# Pairing with a strand edge on an archaeal protein kinase

An exposed β-strand edge poses a particular chemical problem. Its backbone amides and carbonyls are content in water, so a binder must replace that water with well-aligned hydrogen bonds while also fitting the mix of greasy and charged side chains nearby. Here the site belongs to a non-specific serine/threonine protein kinase from Archaea, possibly a single domain of it, and the binder is a 65-residue minibinder.

Target sequence: MLEKLETIGVKALKLISISDKDMVIKMEYIDGKKLSEHLNKTNMADICPKIGTIIAKLHANNIIHGDLTTSNMLLLKDEVYLIDFGLSFHSTKIEDKAVDLHLMKQALKSRHHSIWQHCFGLIASEYKKHYEDSEMVLKRLEKVEQRGRYK

Starting binder: GLHGYRVISAEARLRYNKKGELIGHVTAVYKKLDPDSDEEKTITYDVLVPDSFEALKIVESFFTQ

Computed backbone of the complex, before any changes:
């Protein structure tokens, strides 16, 4: 019933399970490459959809990461892992999910300026495949950015 | 952090005490940084947590020193 966080990847973390039955949270160290240093135009078509899938799984489970930067993403054996959930929280609100995606876009603009638009397009495209409310989130993102940008 | 060691895993096993407060039984396993050593150390303690999400943040904090 619950989608397990263990497969979504976190730096130094492999979440085994969170369940009412077992009531255990377990994490392991992951020695992967930071995407802030590894993501580029030659690998973005492979990596960015994986980022989109991970964010979709978080949002489908009402988890807001709160710090979606490529410095908080690791690549190990062709899998992407998220790290640093220190700012994360639970929310069902479309607006909070849109803000989370806004952070992802701003991080791409800041760290990967020359490819950010293509990368975000790939992320958003895959996000839509894996989260049933994704269209509402992306529509809200556009509104949030329009209001914040002109002000 | 434990000097000369790196954390390789951590867990929180959750239970409710008699007052109904949520207790995390936290265990962290450290490996010696010396590549020629297989020595490991385990640290264990209990902590009150408001919910399982805060327990998650505690477990993660072992890795983000």
């Amino acid at each position: 019933m619950l989608e397990k966080l263990e497969t979504i990847g976190v730096k130094a973390l492999k979440l085994i399970s969170i369940s009412d039955k077992d009531m255990v949270i377990k994490m392991e160290y992951i020695d992967g490459k930071k995407l802030s240093e590894h993501l580029n135009k030659t690998n973005m078509a492979d990596i960015c959809p994986k980022i989109g899938t991970i964010i979709a799984k978080l949002h489908a489970n009402n988890i807001i990461h709160g710090d979606l930067t490529t410095s908080n993403m690791l690549l190990l054996k062709d899998e992407v892992y998220l790290i640093d959930f220190g700012l994360s929280f639970h929310s069902t609100k479309i607006e909070d999910k849109a803000v989370d995606l806004h952070l992802m876009k701003q991080a791409l603009k800041s760290r990967h300026h020359s490819i950010w638009q293509h990368c975000f397009g790939l992320i958003a495209s895959e996000y839509k495949k894996h989260y049933e409310d994704s269209e509402m989130v992306l529509k809200r993102l556009e509104k949030v950015e329009q209001r914040g940008r002109y002000k | 952090g434990l000097h000369g060691y790196r954390v390789i895993s951590a867990e929180a096993r959750l239970r409710y005490n008699k007052k109904g407060e949520l207790i995390g039984h936290v265990t962290a396993v450290y490996k010696k940084l010396d590549p020629d050593s297989d020595e490991e150390k385990t640290i264990t303690y209990d902590v009150l947590v408001p919910d399982s999400f805060e327990a998650l943040k505690i477990v993660e904090s072992f890795f983000t020193q």

All structures and effects described here come from computation, and none has been measured in an experiment. Each variant is compared with the parent, meaning the best design up to that point, and substitutions always refer to the binder.

## The first strand and the helix

In the starting model, binder Ile8, Ala10, Ala12 and Leu14 form backbone hydrogen bonds with target Tyr29, Met27, Ile25 and Met23, respectively. The binder's helix lays Phe53, Leu56, Val59, Glu60 and Phe63 against the adjoining surface.

A10L/L14P is predicted to be deleterious. Both positions pair with the target backbone in the parent, at Met27 and Met23, and the variant cannot be placed reliably. Proline has no amide hydrogen and fits poorly in a strand, so it is a likely culprit, although the larger leucine at position 10 may contribute.

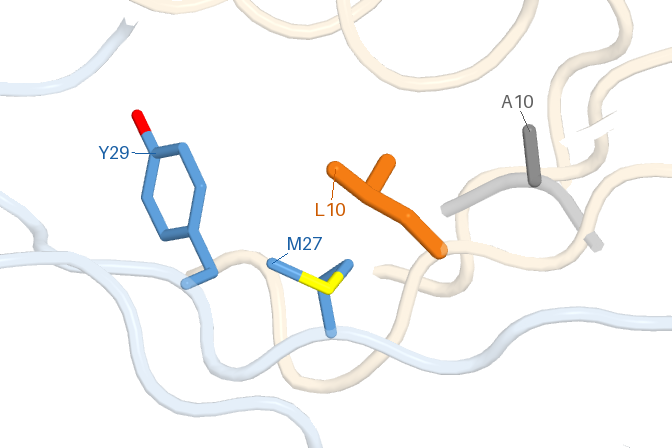
A10L beside target Met27 and Tyr29, with the old side chain in gray, the new one in orange and target residues in blue. Here and below, any dashes link polar atoms that lie close in one sampled model; the description keeps to bonds found in a majority of the models.

S9T/L14M is predicted to be neutral, and the parent is kept. Binder Ser9 rests on target Glu28, and Leu14 on target Met23. Threonine and methionine preserve the character of each side chain, which could explain the tolerance, but the variant's position on the target is uncertain.

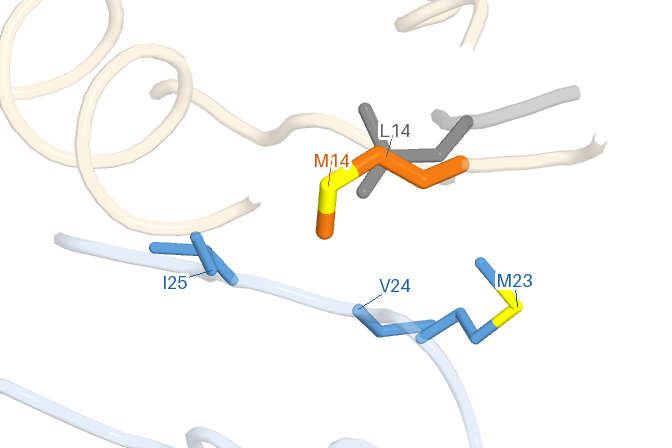
L14M with target Met23, Val24 and Ile25.

E11G/R13M/F53R/F63W is predicted to diminish binding. In the parent, binder Glu11 and Arg13 lie on target Lys26 and Val24, while the two phenylalanines cover patches around target Ile63 and Tyr29. No dependable new arrangement emerges. A flexible glycine, a charge on a nonpolar patch and a larger ring are all possible liabilities.

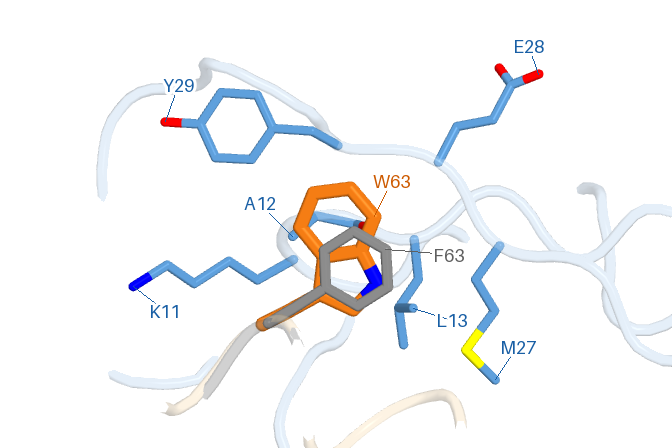
F63W laid onto the parent's pose, near target Lys11, Leu13, Met27, Glu28 and Tyr29.

R15Y/F53R also gives a predicted loss, with no well-defined complex. Binder Arg15 has no lasting contact with the target, whereas Phe53 sits against target Ile63, Ser88 and Phe89. Suspicion therefore falls on position 53, where arginine would bring a charge that is costly to shield from water.

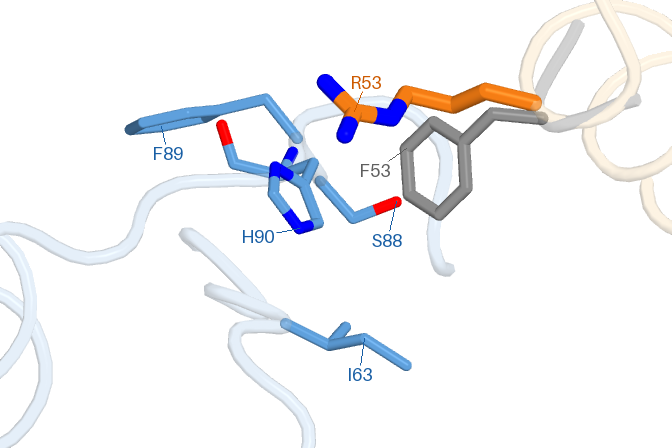
F53R overlaid on the parent's pose, with target Ile63, Ser88, Phe89 and His90.

R13I/F53L/L56E/K57E is predicted to be deleterious. Binder Leu56 normally lies on target Ile25 and Met27, an unpromising place for a carboxylate. The variant also shrinks Phe53, replaces Arg13 over target Val24, and reverses the charge of Lys57, which only grazes the target. Its docking is too uncertain to tell these effects apart.

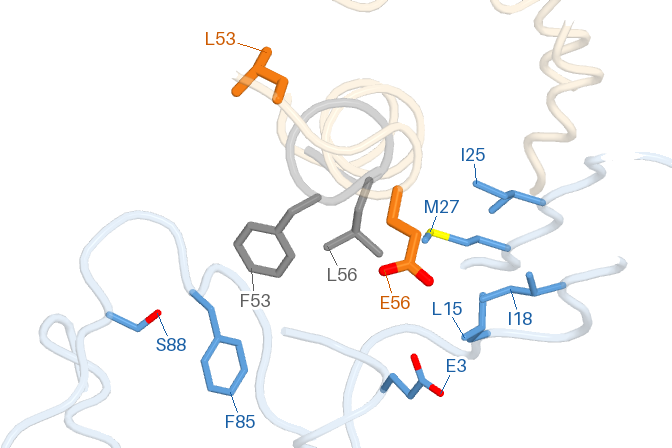
L56E and F53L among target residues including Ile25, Met27, Phe85 and Ser88.

For S9A/A12S/E60Q/F63M, the prediction is again a loss. The parent's Glu60 hydrogen-bonds to the backbone of target Asp84 and Phe85, though it sits close to the negative charge of Asp84. Glutamine would ease that repulsion, but the variant also gives up the Phe63 ring and alters two strand residues facing target Glu28 and Ile25. Without a trustworthy model, the cause stays open.

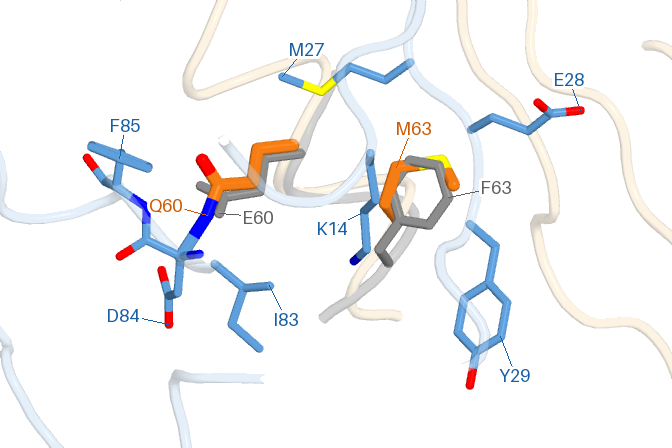
E60Q and F63M near target Met27, Glu28, Tyr29, Asp84 and Phe85.

I8L/L14F/A55L/V59F is predicted to diminish binding. Binder Ile8 and Leu14 hold the two ends of the strand pairing, Ala55 brushes target Ile25, and Val59 meets target Met27. Three of the replacements add bulk and the variant finds no convincing fit, so crowding is a reasonable guess.

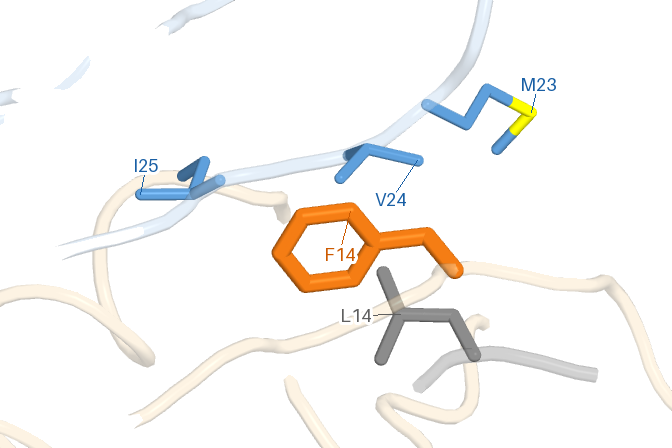
L14F alongside target Met23, Val24 and Ile25.

## The ends of the helix and nearby loops

E40L/S52A is predicted to be strongly beneficial and becomes the parent. Position 40, in the binder's third strand, makes no steady contact with the target either way. At the start of the helix, Ser52 only skims target Ile25, but Ala52 settles against target Asn61 as the binder shifts.

New contacts join binder Asp51 to target His90, Leu56 to target Ile63, and Glu11 to target Val24. Binder Glu60 leaves target Asp84, losing both a hydrogen bond and the repulsion, and forms a salt bridge with target Lys11. Binder Tyr16 releases target Met23. Removing the serine hydroxyl may let the helix seat better, though Leu40 could act through the binder's own fold.

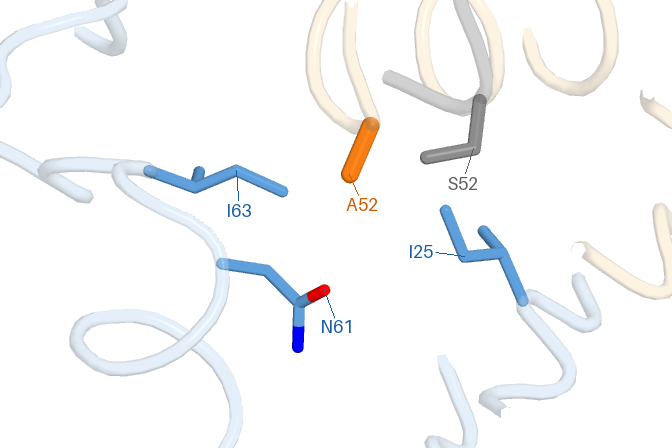
S52A with target Ile25, Asn61 and Ile63.

P35D/D51N/E60Q/T64Q brings a further predicted gain and is carried forward as the parent. In the binder's loops, Asp35 now reaches target Met1, Asn51 stays on target His90, and Gln64 lightly touches target Lys11. Binder Gln60 remains on target Met27 but gives up the salt bridge. Binder Ala52 adds target Ile63, while Ile8 loses its backbone bond to target Tyr29. The wider contact may outweigh these losses, but no single substitution can be credited.

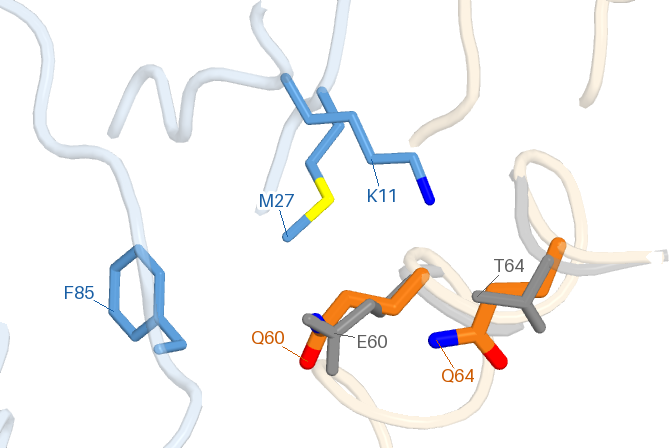
E60Q and T64Q near target Lys11, Met27 and Phe85.

## The two faces of the paired strand

A10I/A12M/R13N/D35H is predicted to be strongly deleterious, and its placement is unresolved. In the current parent, binder Arg13 lies across target Ile18 and Val24 and forms a salt bridge with target Asp22. Asparagine offers neither that reach nor that charge. The variant also enlarges both backbone-paired alanines and replaces the aspartate beside target Met1, so several faults may add up.

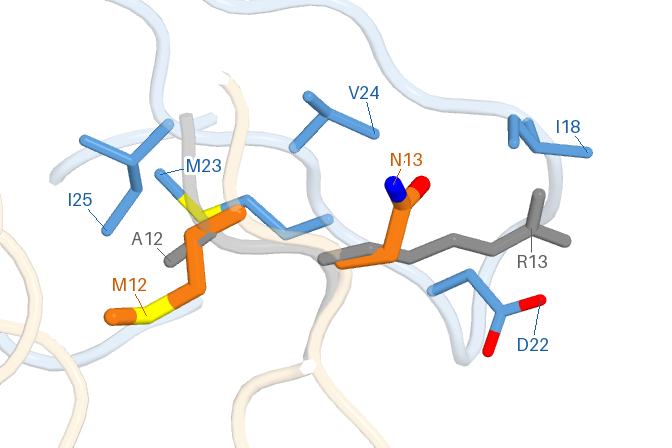
R13N and A12M laid onto the parent's pose, with target Ile18, Asp22, Met23, Val24 and Ile25.

E11G/L33I produces a large predicted loss. Binder Glu11 lies against target Val24 and Lys26, whereas glycine makes only glancing contact with target Ile25 and Lys26. Neither residue at position 33 engages the target steadily. The helix contacts change too: binder Ala52 and Phe53 lose target Ile63, and Phe63 loses target Lys11, although Ala52 and Val59 pick up target Met23 and Ile25. Glycine probably costs both packing and strand stiffness, but an indirect effect of Ile33 remains possible.

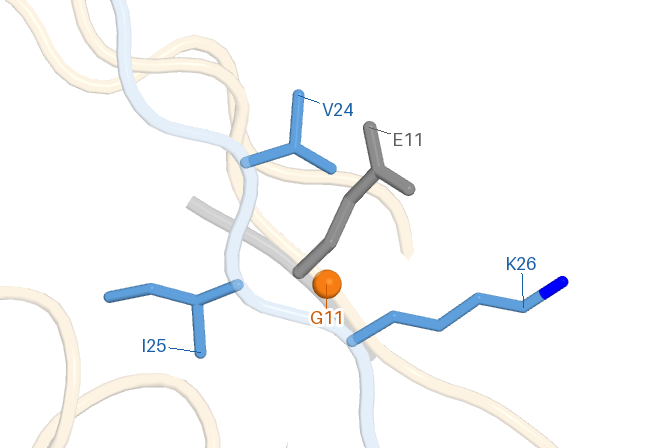
E11G opposite target Val24, Ile25 and Lys26.

V7Y/L14V/L56I/V59A is predicted to diminish binding sharply. The parent's Leu56 spans target Ile25, Met27, Ile63 and Phe85, with binder Val59 also on Met27. Isoleucine branches closer to the backbone and alanine is shorter, so this cluster may no longer be filled. The strand substitutions near target Tyr29 and Met23 could matter as well, and there is no reliable model to decide.

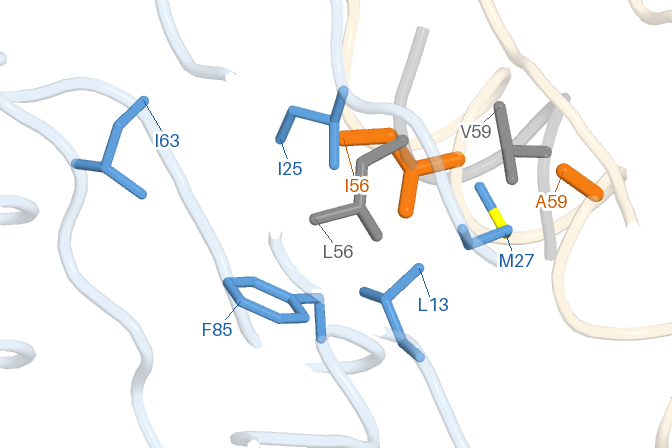
L56I and V59A with target Leu13, Ile25, Met27, Ile63 and Phe85.

A12V/Q60E is predicted to be neutral and is not retained. Binder Val12 keeps the backbone bond to target Ile25 and adds side-chain contact with it. Binder Glu60 restores the salt bridge to target Lys11, while Arg6 loses touch with target Glu6. The extra contacts bring no net benefit, which suggests that the charge at position 60 matters little, unless the two substitutions offset each other.

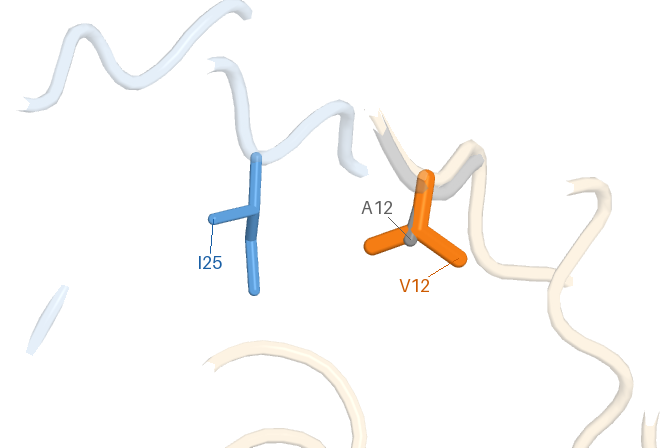
A12V next to target Ile25.

A10H/N51D results in a steep predicted loss, and the binding mode becomes uncertain. Binder Ala10 pairs with target Met27, and Asn51 contacts target His90. Aspartate already occupied position 51 in an earlier parent and made that same contact, so the bulky histidine is the likelier cause.

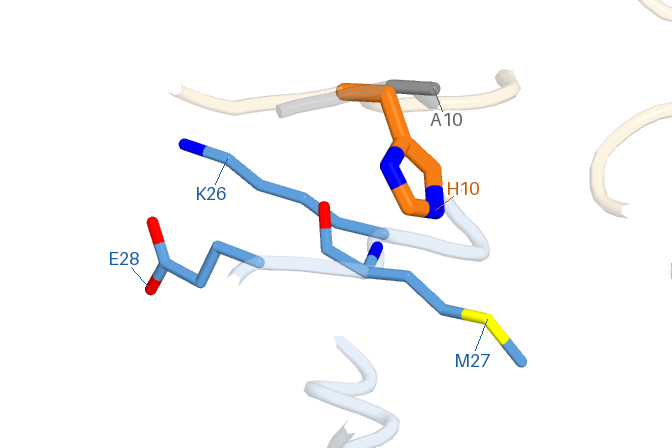
A10H superposed on the parent's pose, beside target Lys26, Met27 and Glu28.

## The nonpolar patch and the adjoining strand

R15L/L33F/F53S/Q60M is predicted to be highly deleterious. Binder Phe53 covers target Ile63, Ser88, Phe89 and His90, and serine retains only His90. Binder Ala52 also loses target Asn61, and Arg6 loses target Glu6. Meanwhile binder Phe33 gains target Leu2, Met60 gains target Phe85, and position 15 still just grazes target Asp22. These new hydrophobic contacts apparently cannot make up for the missing ring.

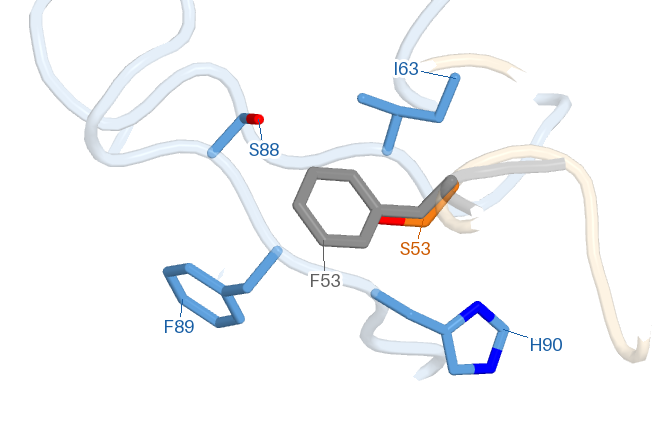
F53S facing target Ile63, Ser88, Phe89 and His90.

With A10I/L33P, binding is predicted to fall markedly. No credible complex shows whether the backbone bond between binder position 10 and target Met27 survives. Leucine, histidine and isoleucine at this position all occur only in losing variants, which hints at limited room. Still, none comes alone, and proline could distort the binder's loop even though Leu33 has no regular target contact.

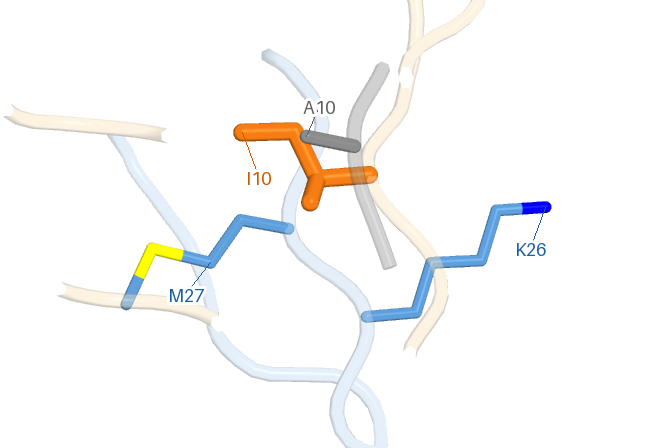
A10I laid onto the parent's pose, near target Lys26 and Met27.

A52Y/L56W is predicted to be strongly deleterious. Binder Ala52 fits against target Asn61 and Ile63, and Leu56 sits one helical turn away in the nonpolar cluster. Two large rings on this face probably hold the helix off the surface, though the variant's geometry is too uncertain to confirm it.

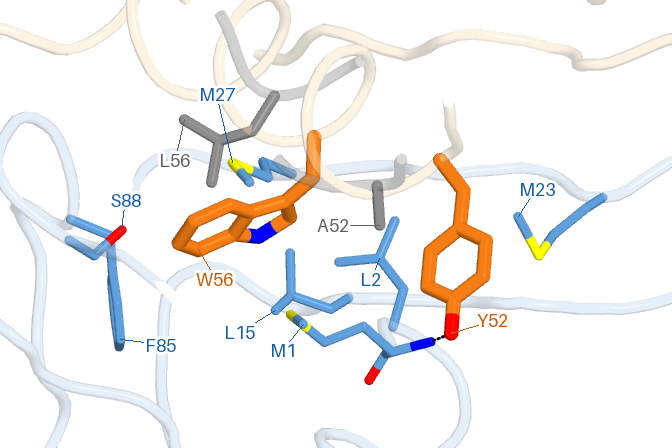
L56W and A52Y among target residues including Met23, Met27, Phe85 and Ser88.

R6K/E11D/R13K/L14K gives a large predicted loss and no clear docking position. Three substitutions preserve charge but change shape, at binder positions that contact target Glu6, Lys26 and Asp22, respectively. Aspartate is also a poor strand former, and Lys14 puts a charge where the backbone pairs with target Met23. Matching the charges along this strand does not appear to be enough.

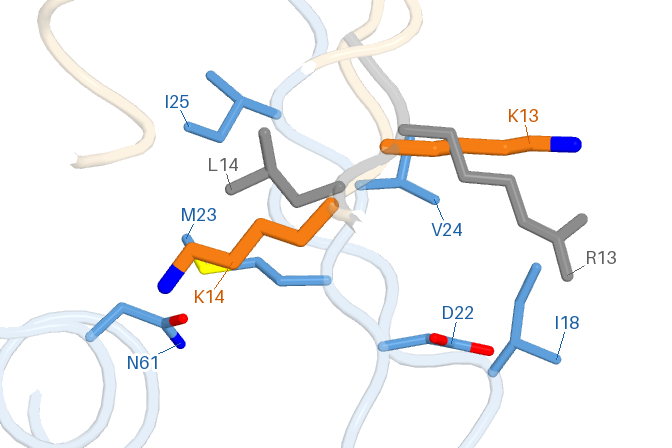
R13K and L14K overlaid on the parent's pose, with target Ile18, Asp22, Met23, Val24, Ile25 and Asn61.

## What the target wants from a binder

The best design carries P35D/E40L/D51N/S52A/E60Q/T64Q. It is predicted to bind far better than the starting design, and its interface is modelled with confidence.

Final binder: GLHGYRVISAEARLRYNKKGELIGHVTAVYKKLDDDSDELKTITYDVLVPNAFEALKIVQSFFQQ

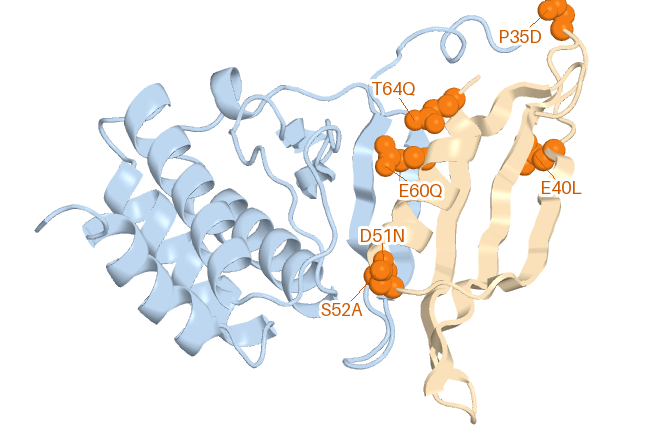
The final complex, with the target in pale blue, the binder in pale orange and side chains that differ from the start as orange spheres.

The predictions favor a regular strand in which binder positions 10, 12 and 14 hydrogen-bond to the backbone of target Met27, Ile25 and Met23. Alanine suits position 10, alanine or valine position 12, and leucine or perhaps methionine position 14. On the strand's other face, long side chains are preferred: binder Glu11 over target Val24 and Lys26, and Arg13 reaching target Asp22.

On the helix, they favor closely fitted nonpolar residues. Binder Ala52 sits by target Asn61 and Ile63, Phe53 covers target Ile63 and Phe89, Leu56 and Val59 meet around target Met27, and Phe63 lies by target Tyr29. Position 60 appears to accept glutamine or glutamate, and binder Asp35 and Asn51 extend the rim to target Met1 and His90.

The predictions argue against glycine or proline in the paired strand, bulk at position 10, charged or small polar residues at 53, and charge at 56 or large rings at 52 and 56. Because every variant combines substitutions, these preferences are inferred from patterns across them.